Designing a minibinder against a Pseudomonas NlpC/P60 protein

The target is an NlpC/P60 domain-containing protein from an unclassified Pseudomonas, and the sequence here may be a single domain of it. Its site spans strands, loops and a helical stretch, and mixes charged side chains with aromatics, prolines and glycines.

Target sequence: MTDLANYMRAPYVDGARGPLAFDCWGLCVAIRTGVFGLPLLPSLGSVGRNRLRDNTMAYRELKQGMKECSPEPGAIAAVFRGQLMAHVGVVVEIEGRLKVIDTNPGGVRVRTVRDFESDYPRVVYYK

Starting binder, 86 residues: HLFNFSKAELRQIIRQLERRLIWVEYRIEEITVDIVDYYERVKSGDGDGADEDRKDLRASIKVLRRLLKRRFVLRRLLRRVERAAQ

Structure prediction before any mutation:
Amino acid sequence: MTDLANYMRAPYVDGARGPLAFDCWGLCVAIRTGVFGLPLLPSLGSVGRNRLRDNTMAYRELKQGMKECSPEPGAIAAVFRGQLMAHVGVVVEIEGRLKVIDTNPGGVRVRTVRDFESDYPRVVYYK
Amino acid sequence: HLFNFSKAELRQIIRQLERRLIWVEYRIEEITVDIVDYYERVKSGDGDGADEDRKDLRASIKVLRRLLKRRFVLRRLLRRVERAAQ
């Protein structure tokens, strides 16, 4: 698997799109392109750093351009609160195990899919 | 165990524990808002998806319990490492 070290060290900053800092959507966009070579999703880079607005815009991108799937490398792990998307991460494979990389205040974490799902009651994957 | 770490190493451990604690505190705040919202929808009764809201409420309470335990453990560990670093 490609080196994730630079992403792991990046701090969380609301509204950030890289390369030095990310919010949750910014990290997903960067990893999908930089690690998986997938088409660039809209950064949704706005002047305002508003998590609700960014989540709404990201949800529209997922619904329009991607299909629900099983967890697999490159898939976005979308976390829902009811019908609202509250958080996102990206599925990666590390040493033969599927994990989710995401970021929140406190920084980037990488957890097995099982551990990620234990922290979030409702997760849907898209690719 | 802490006796084998240099002061610089202990300060690095403190920073890592502090970052983890920030994450846990953020999640506690976030899931608490979710719990209140689910509770209000369940109390209202007759909206679409009431059974799903009850399931989500139960799941969210389990997550909150785990987060509170994790916070307690992290706070205790941070205190121990801080004392060792003095």

The site includes target F80, R81, R109 and R111 on strands, D115, S118 and D119 in a helix, and G82, N104 to G107, Y120 and P121 in loops. All structures and binding changes here come from computation, with nothing measured. Every mutation is in the binder, and each trial is compared with the template, the best design so far.

Trial 1. What does D56K, in helix 2, do? Result: Predicted affinity falls sharply. D56 forms a salt bridge with target R122, and the mutant has no reliable pose. Lysine probably turns that attraction into repulsion.

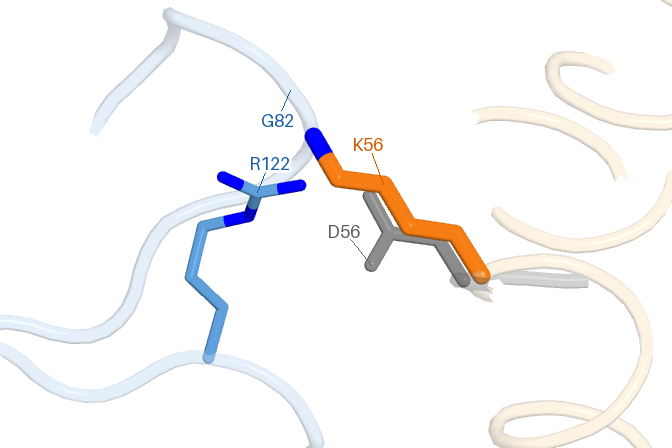
D56K laid onto the earlier pose near target G82 and R122, with the old side chain gray, the new one orange and target residues blue. In every panel, a dashed line is a polar contact in that particular model; the text counts only contacts that most of the models share.

Trial 2. How does Y26E, in helix 1, fare? Result: The mutant is predicted to bind more weakly. Y26 rests against target N104 and P105, while the glutamate version cannot be placed with confidence. A charged group is likely a poor substitute for a ring lying against proline.

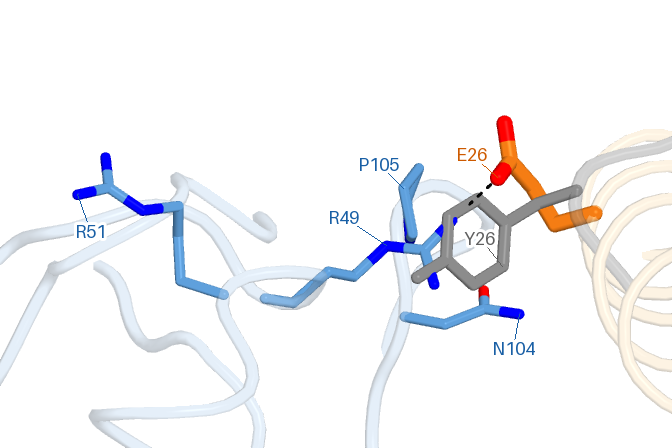
Y26E with target R49, R51, N104 and P105.

Trial 3. What about S44T in helix 1 together with D56F? Result: Predicted affinity rises. Position 44 makes no lasting target contact either way. F56 trades the salt bridge to target R122 for packing against target R81 and P121. Binder I31 and V63 also reach that proline, though R66 loses its salt bridge to target D119. Nonpolar packing could explain the gain, but neither mutation is tested alone. Both enter the template.

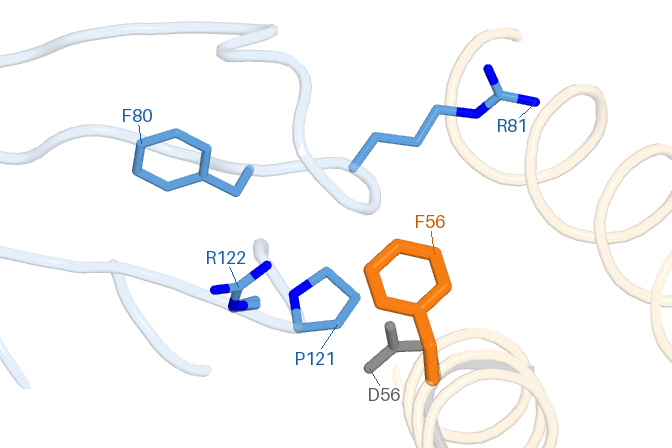
D56F with target F80, R81, P121 and R122.

Trial 4. What follows from R70K, in helix 2? Result: The design is predicted to bind more tightly. R70 pairs with target D119 but sits near the like charges of target R109 and R111. Lysine keeps the D119 bridge, adds one to target D115 and hydrogen-bonds to target S118, remaining near R111 but no longer R109. Binder V63 also gains contact with target Y120. The compact amine seems to fit this acidic patch better, and K70 is carried forward.

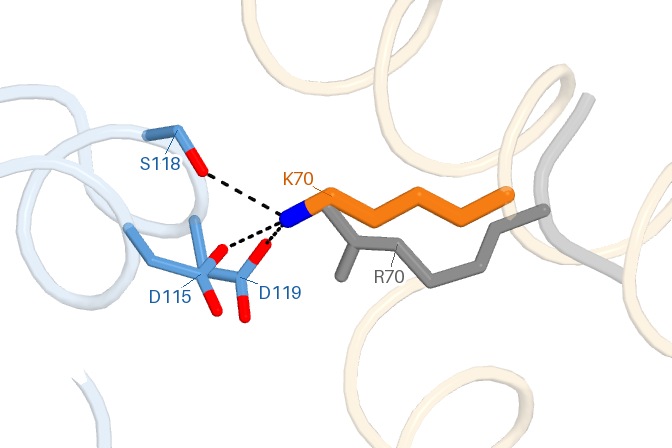
R70K with target D115, S118 and D119.

Trial 5. How do R27W and Y38E, both in helix 1, perform? Result: Predicted affinity decreases greatly. In the template, R27 hydrogen-bonds to the backbone of target D119 and lies against Y120, while Y38 leans on target R81 and hydrogen-bonds to the G82 backbone. The mutant has no trustworthy pose, and either change could be responsible.

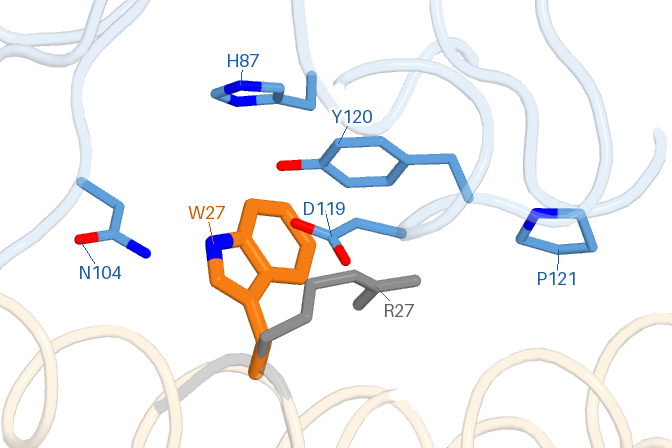
R27W laid onto the earlier pose, with target N104, D119, Y120 and P121.

Trial 6. What happens with R27L and K70V? Result: The pair is predicted to bind far more weakly. Its placement is uncertain, but neither new side chain can form the hydrogen bonds or salt bridges that R27 and K70 make around target D119. Their separate effects are unknown.

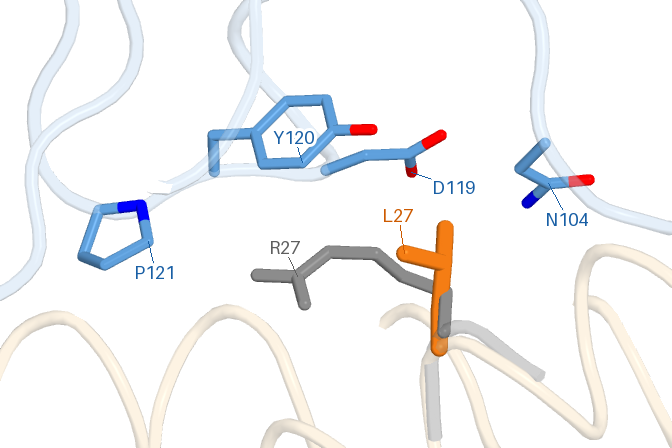
R27L laid onto the earlier pose, with target N104, D119, Y120 and P121.

Trial 7. What is the effect of D37T, in helix 1? Result: Predicted affinity falls. D37 forms a salt bridge with target R81, whereas threonine finds no stable partner. The negative charge appears useful here.

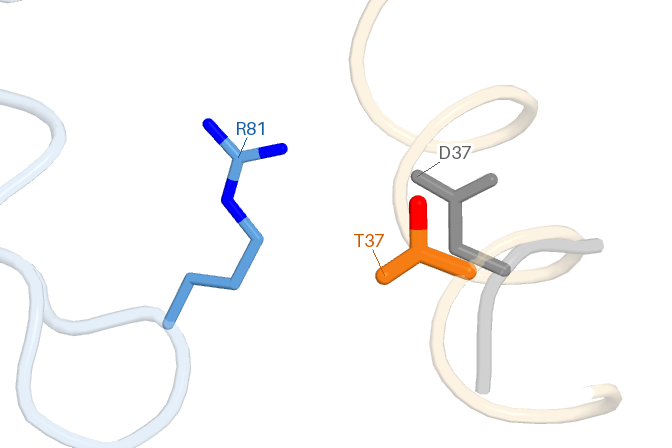
D37T with target R81.

Trial 8. Where does L67V, in helix 2, lead? Result: It is predicted to bind more weakly. Leucine sits against target D119, which the shorter valine only grazes. Elsewhere, binder W23 loses a hydrogen bond to the target G107 backbone, D37 keeps only packing with target R81, and F56 shifts from R81 to R122. The cost may lie in this wider rearrangement.

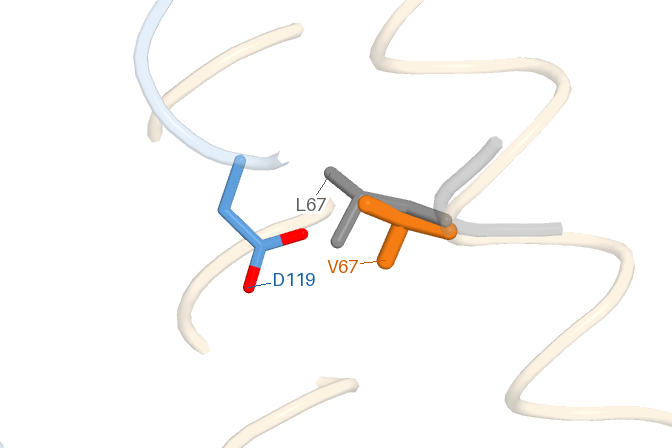
L67V with target D119.

Trial 9. What does W23S do in helix 1? Result: Predicted affinity increases. Tryptophan touches target D102, N104, G106, R109 and R111 and hydrogen-bonds to N104 and the G107 backbone. Serine keeps only the hydrogen bonding to N104, so its own contacts do not explain the gain. Binder R20 no longer lies against target R109, which may relieve repulsion. S23 joins the template.

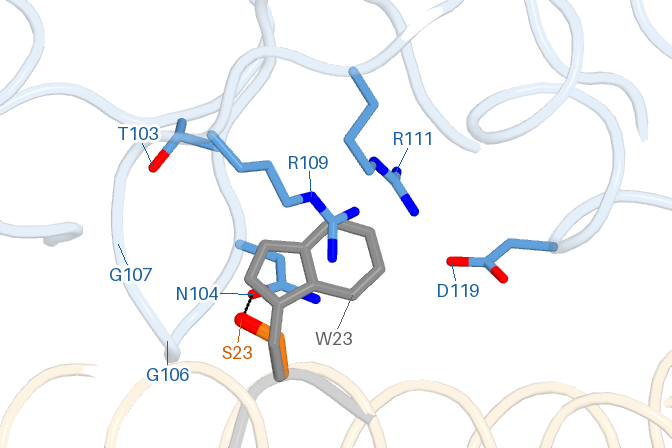
W23S with target N104, G106, G107, R109 and R111.

Trial 10. How about E30K, in helix 1? Result: Predicted affinity decreases. Neither residue holds a steady target contact, so the effect may be indirect. Binder S23 exchanges its hydrogen bonds with target N104 for one to the P105 backbone, and binder R20 is again near target R109.

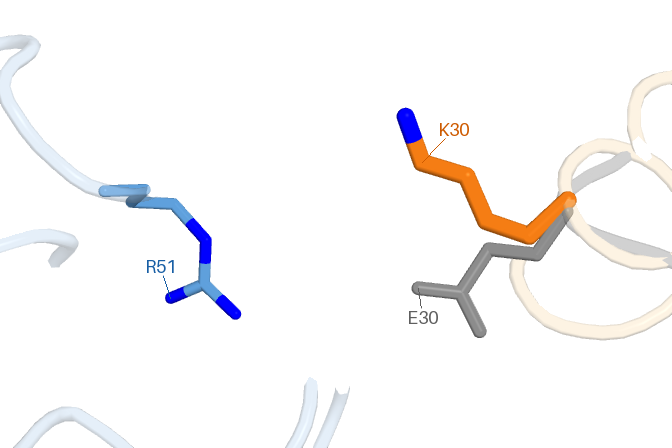
E30K with target R51.

Trial 11. What comes of F56E? Result: The mutant is predicted to bind more weakly. Glutamate forms a salt bridge with target R122 but gives up the packing on target R81 and P121. Binder Y38 loses its packing on R81, A59 leaves P121, and binder R41 comes near the like charge of R81. The ring appears worth more here than an ion pair.

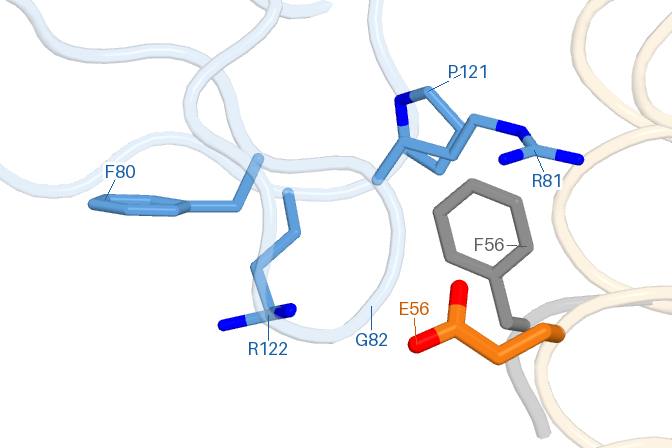
F56E with target R81, P121 and R122.

Trial 12. How do E30Q and I31W fare together? Result: Predicted affinity falls steeply. E30 has no lasting target contact, while I31 nestles against target P121. Tryptophan may be too bulky there, but the mutant's pose is unresolved and the mutations cannot be separated.

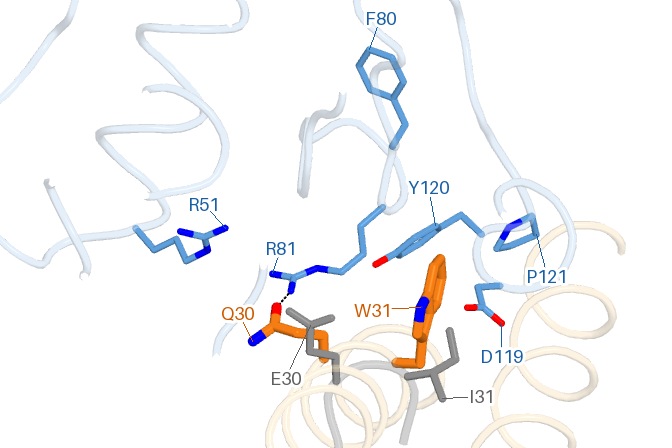
I31W and E30Q with target R51, R81, Y120 and P121.

Trial 13. What does I22T, in helix 1, bring? Result: Predicted affinity is essentially unchanged. Isoleucine touches target P105 and G106, and threonine keeps only G106, suggesting that this proline contact adds little. The template retains I22.

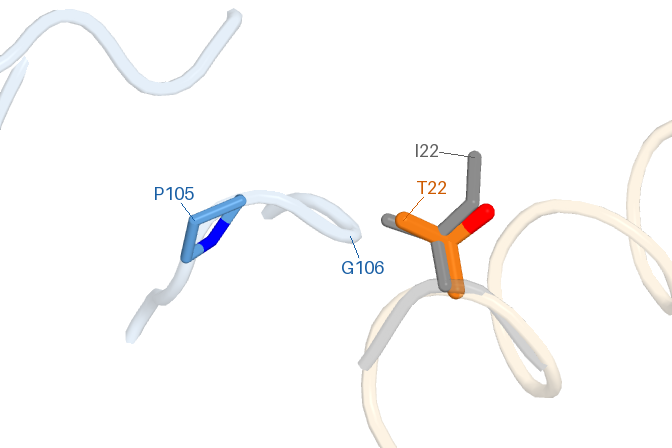
I22T with target P105 and G106.

Trial 14. What is the outcome of R27E? Result: It is predicted to bind much more weakly. Glutamate forms salt bridges with target R109 and R111 and a hydrogen bond to Y120, replacing arginine's bond to the D119 backbone and its packing on Y120. Binder Y26 gains target R49, but S23 loses a backbone hydrogen bond with target N104, D37 its bridge to target R81, and F56 its packing on R81. The new ion pairs apparently cannot repay these losses.

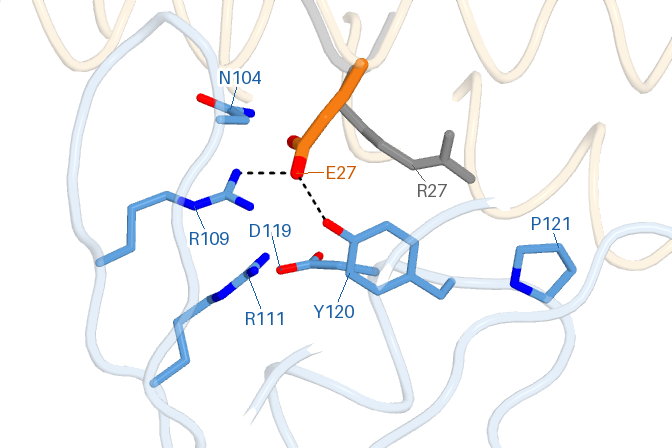
R27E with target R109, R111, D119 and Y120.

Trial 15. What if R27Q is combined with R66W, in helix 2? Result: Predicted affinity drops a long way. R66 normally rests on target S118 and hydrogen-bonds to its backbone, much as R27 bonds to that of target D119. No dependable pose emerges. Losing either arginine's reach to the backbone might matter.

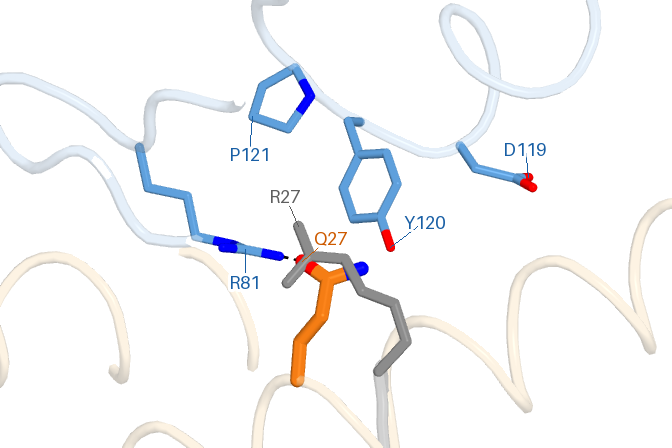
R27Q with target R81, D119, Y120 and P121.

Trial 16. How does F56L with L67R compare? Result: The design is predicted to bind more weakly. L56 only brushes target P121 and R122. R67 turns a faint contact with target D119 into a salt bridge, and binder R27 gains one too, but V63 leaves target Y120 and R66 stops packing on target S118. Lost packing may outweigh the added bridges, though neither mutation is isolated.

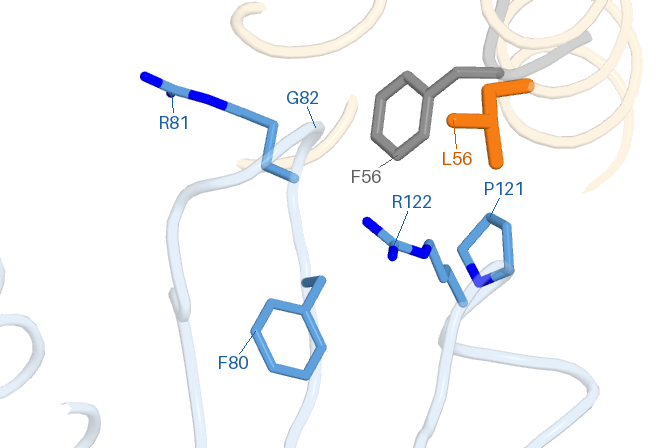
F56L with target R81, P121 and R122.

Trial 17. What do I31L and F56N do together? Result: Predicted affinity decreases markedly. L31 has no steady hold on target P121, and N56 just skims target G82. Binder Y38, A59 and V63 lose packing on target R81, P121 and Y120, respectively. Together the mutations seem to dismantle the cluster around the proline.

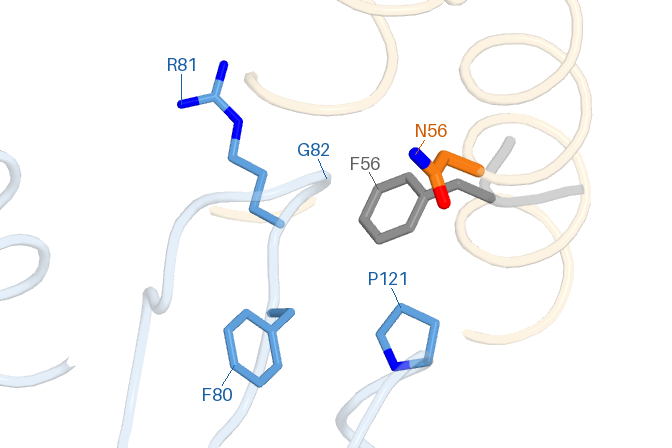
F56N with target F80, R81, G82 and P121.

Trial 18. What about D34W in helix 1 with V63N in helix 2? Result: The pair is predicted to bind far more weakly. W34 spreads over target V79, R81, A86 and Y120 but sacrifices the salt bridge to R81. N63 hydrogen-bonds to the backbone of target S118 and D119 but releases Y120 and P121. Binder I31 also loses P121, and F56 moves from R81 to R122. The new contacts probably come at the cluster's expense, through either mutation or both.

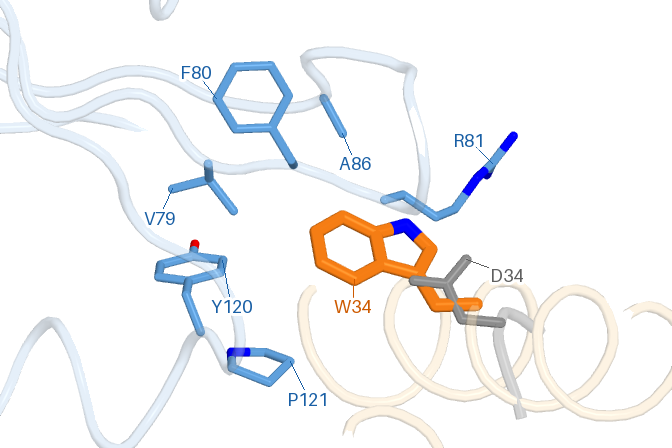
D34W with target V79, R81, A86 and Y120.

Trial 19. What does E30D do? Result: Predicted affinity falls. Neither acid contacts the target steadily, and binder R66 stops packing on target S118. The contacts leave this largely unexplained. Since both lysine and aspartate fare worse here, charge alone is an unlikely reason, and aspartate's lower helix propensity may contribute.

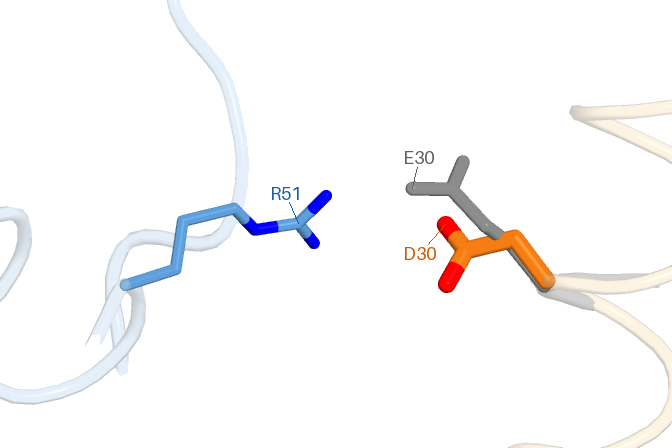
E30D with target R51.

The best design is the template from trial 9, carrying W23S, S44T, D56F and R70K. It is predicted to bind much more tightly than the start, with a confidently modelled interface.

Final sequence: HLFNFSKAELRQIIRQLERRLISVEYRIEEITVDIVDYYERVKTGDGDGADEDRKFLRASIKVLRRLLKKRFVLRRLLRRVERAAQ

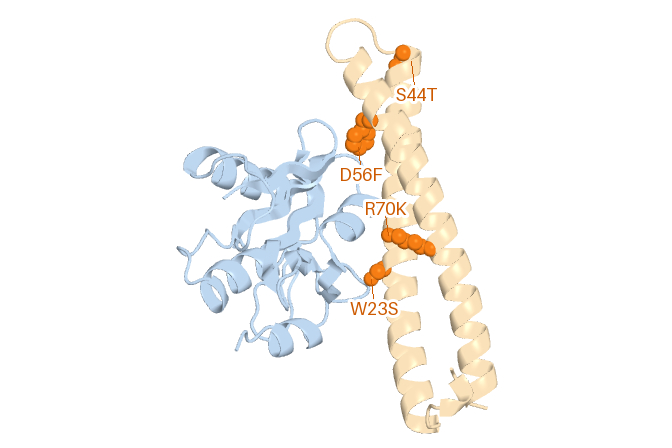
The final complex, with the target pale blue, the binder pale orange and side chains that differ from the start as orange spheres.

What does this target want from a binder? The predictions favor nonpolar packing around target P121, supplied by binder I31, F56, A59 and V63, with the aromatic F56 also against target R81. That arginine is further met by the acids D34 and D37 and the ring of Y38. Along the target's D115 to Y120 stretch, they favor lysine at binder position 70, arginine at 27, and leucine over valine at 67, with R66 bonding to the backbone. At the target's N104 loop, they favor a small hydrogen-bonding serine at 23 and tyrosine at 26, while 22 tolerates threonine. Support for binder 31, 34, 38, 59, 63 and 66 comes only from contacts or paired mutations.

The predictions disfavor a charge at binder 56, an acid at 26 or 27, losing the acid at 37, and exchanging E30 for lysine or aspartate. They also warn against adding salt bridges or bulk at the cost of existing packing and backbone hydrogen bonds.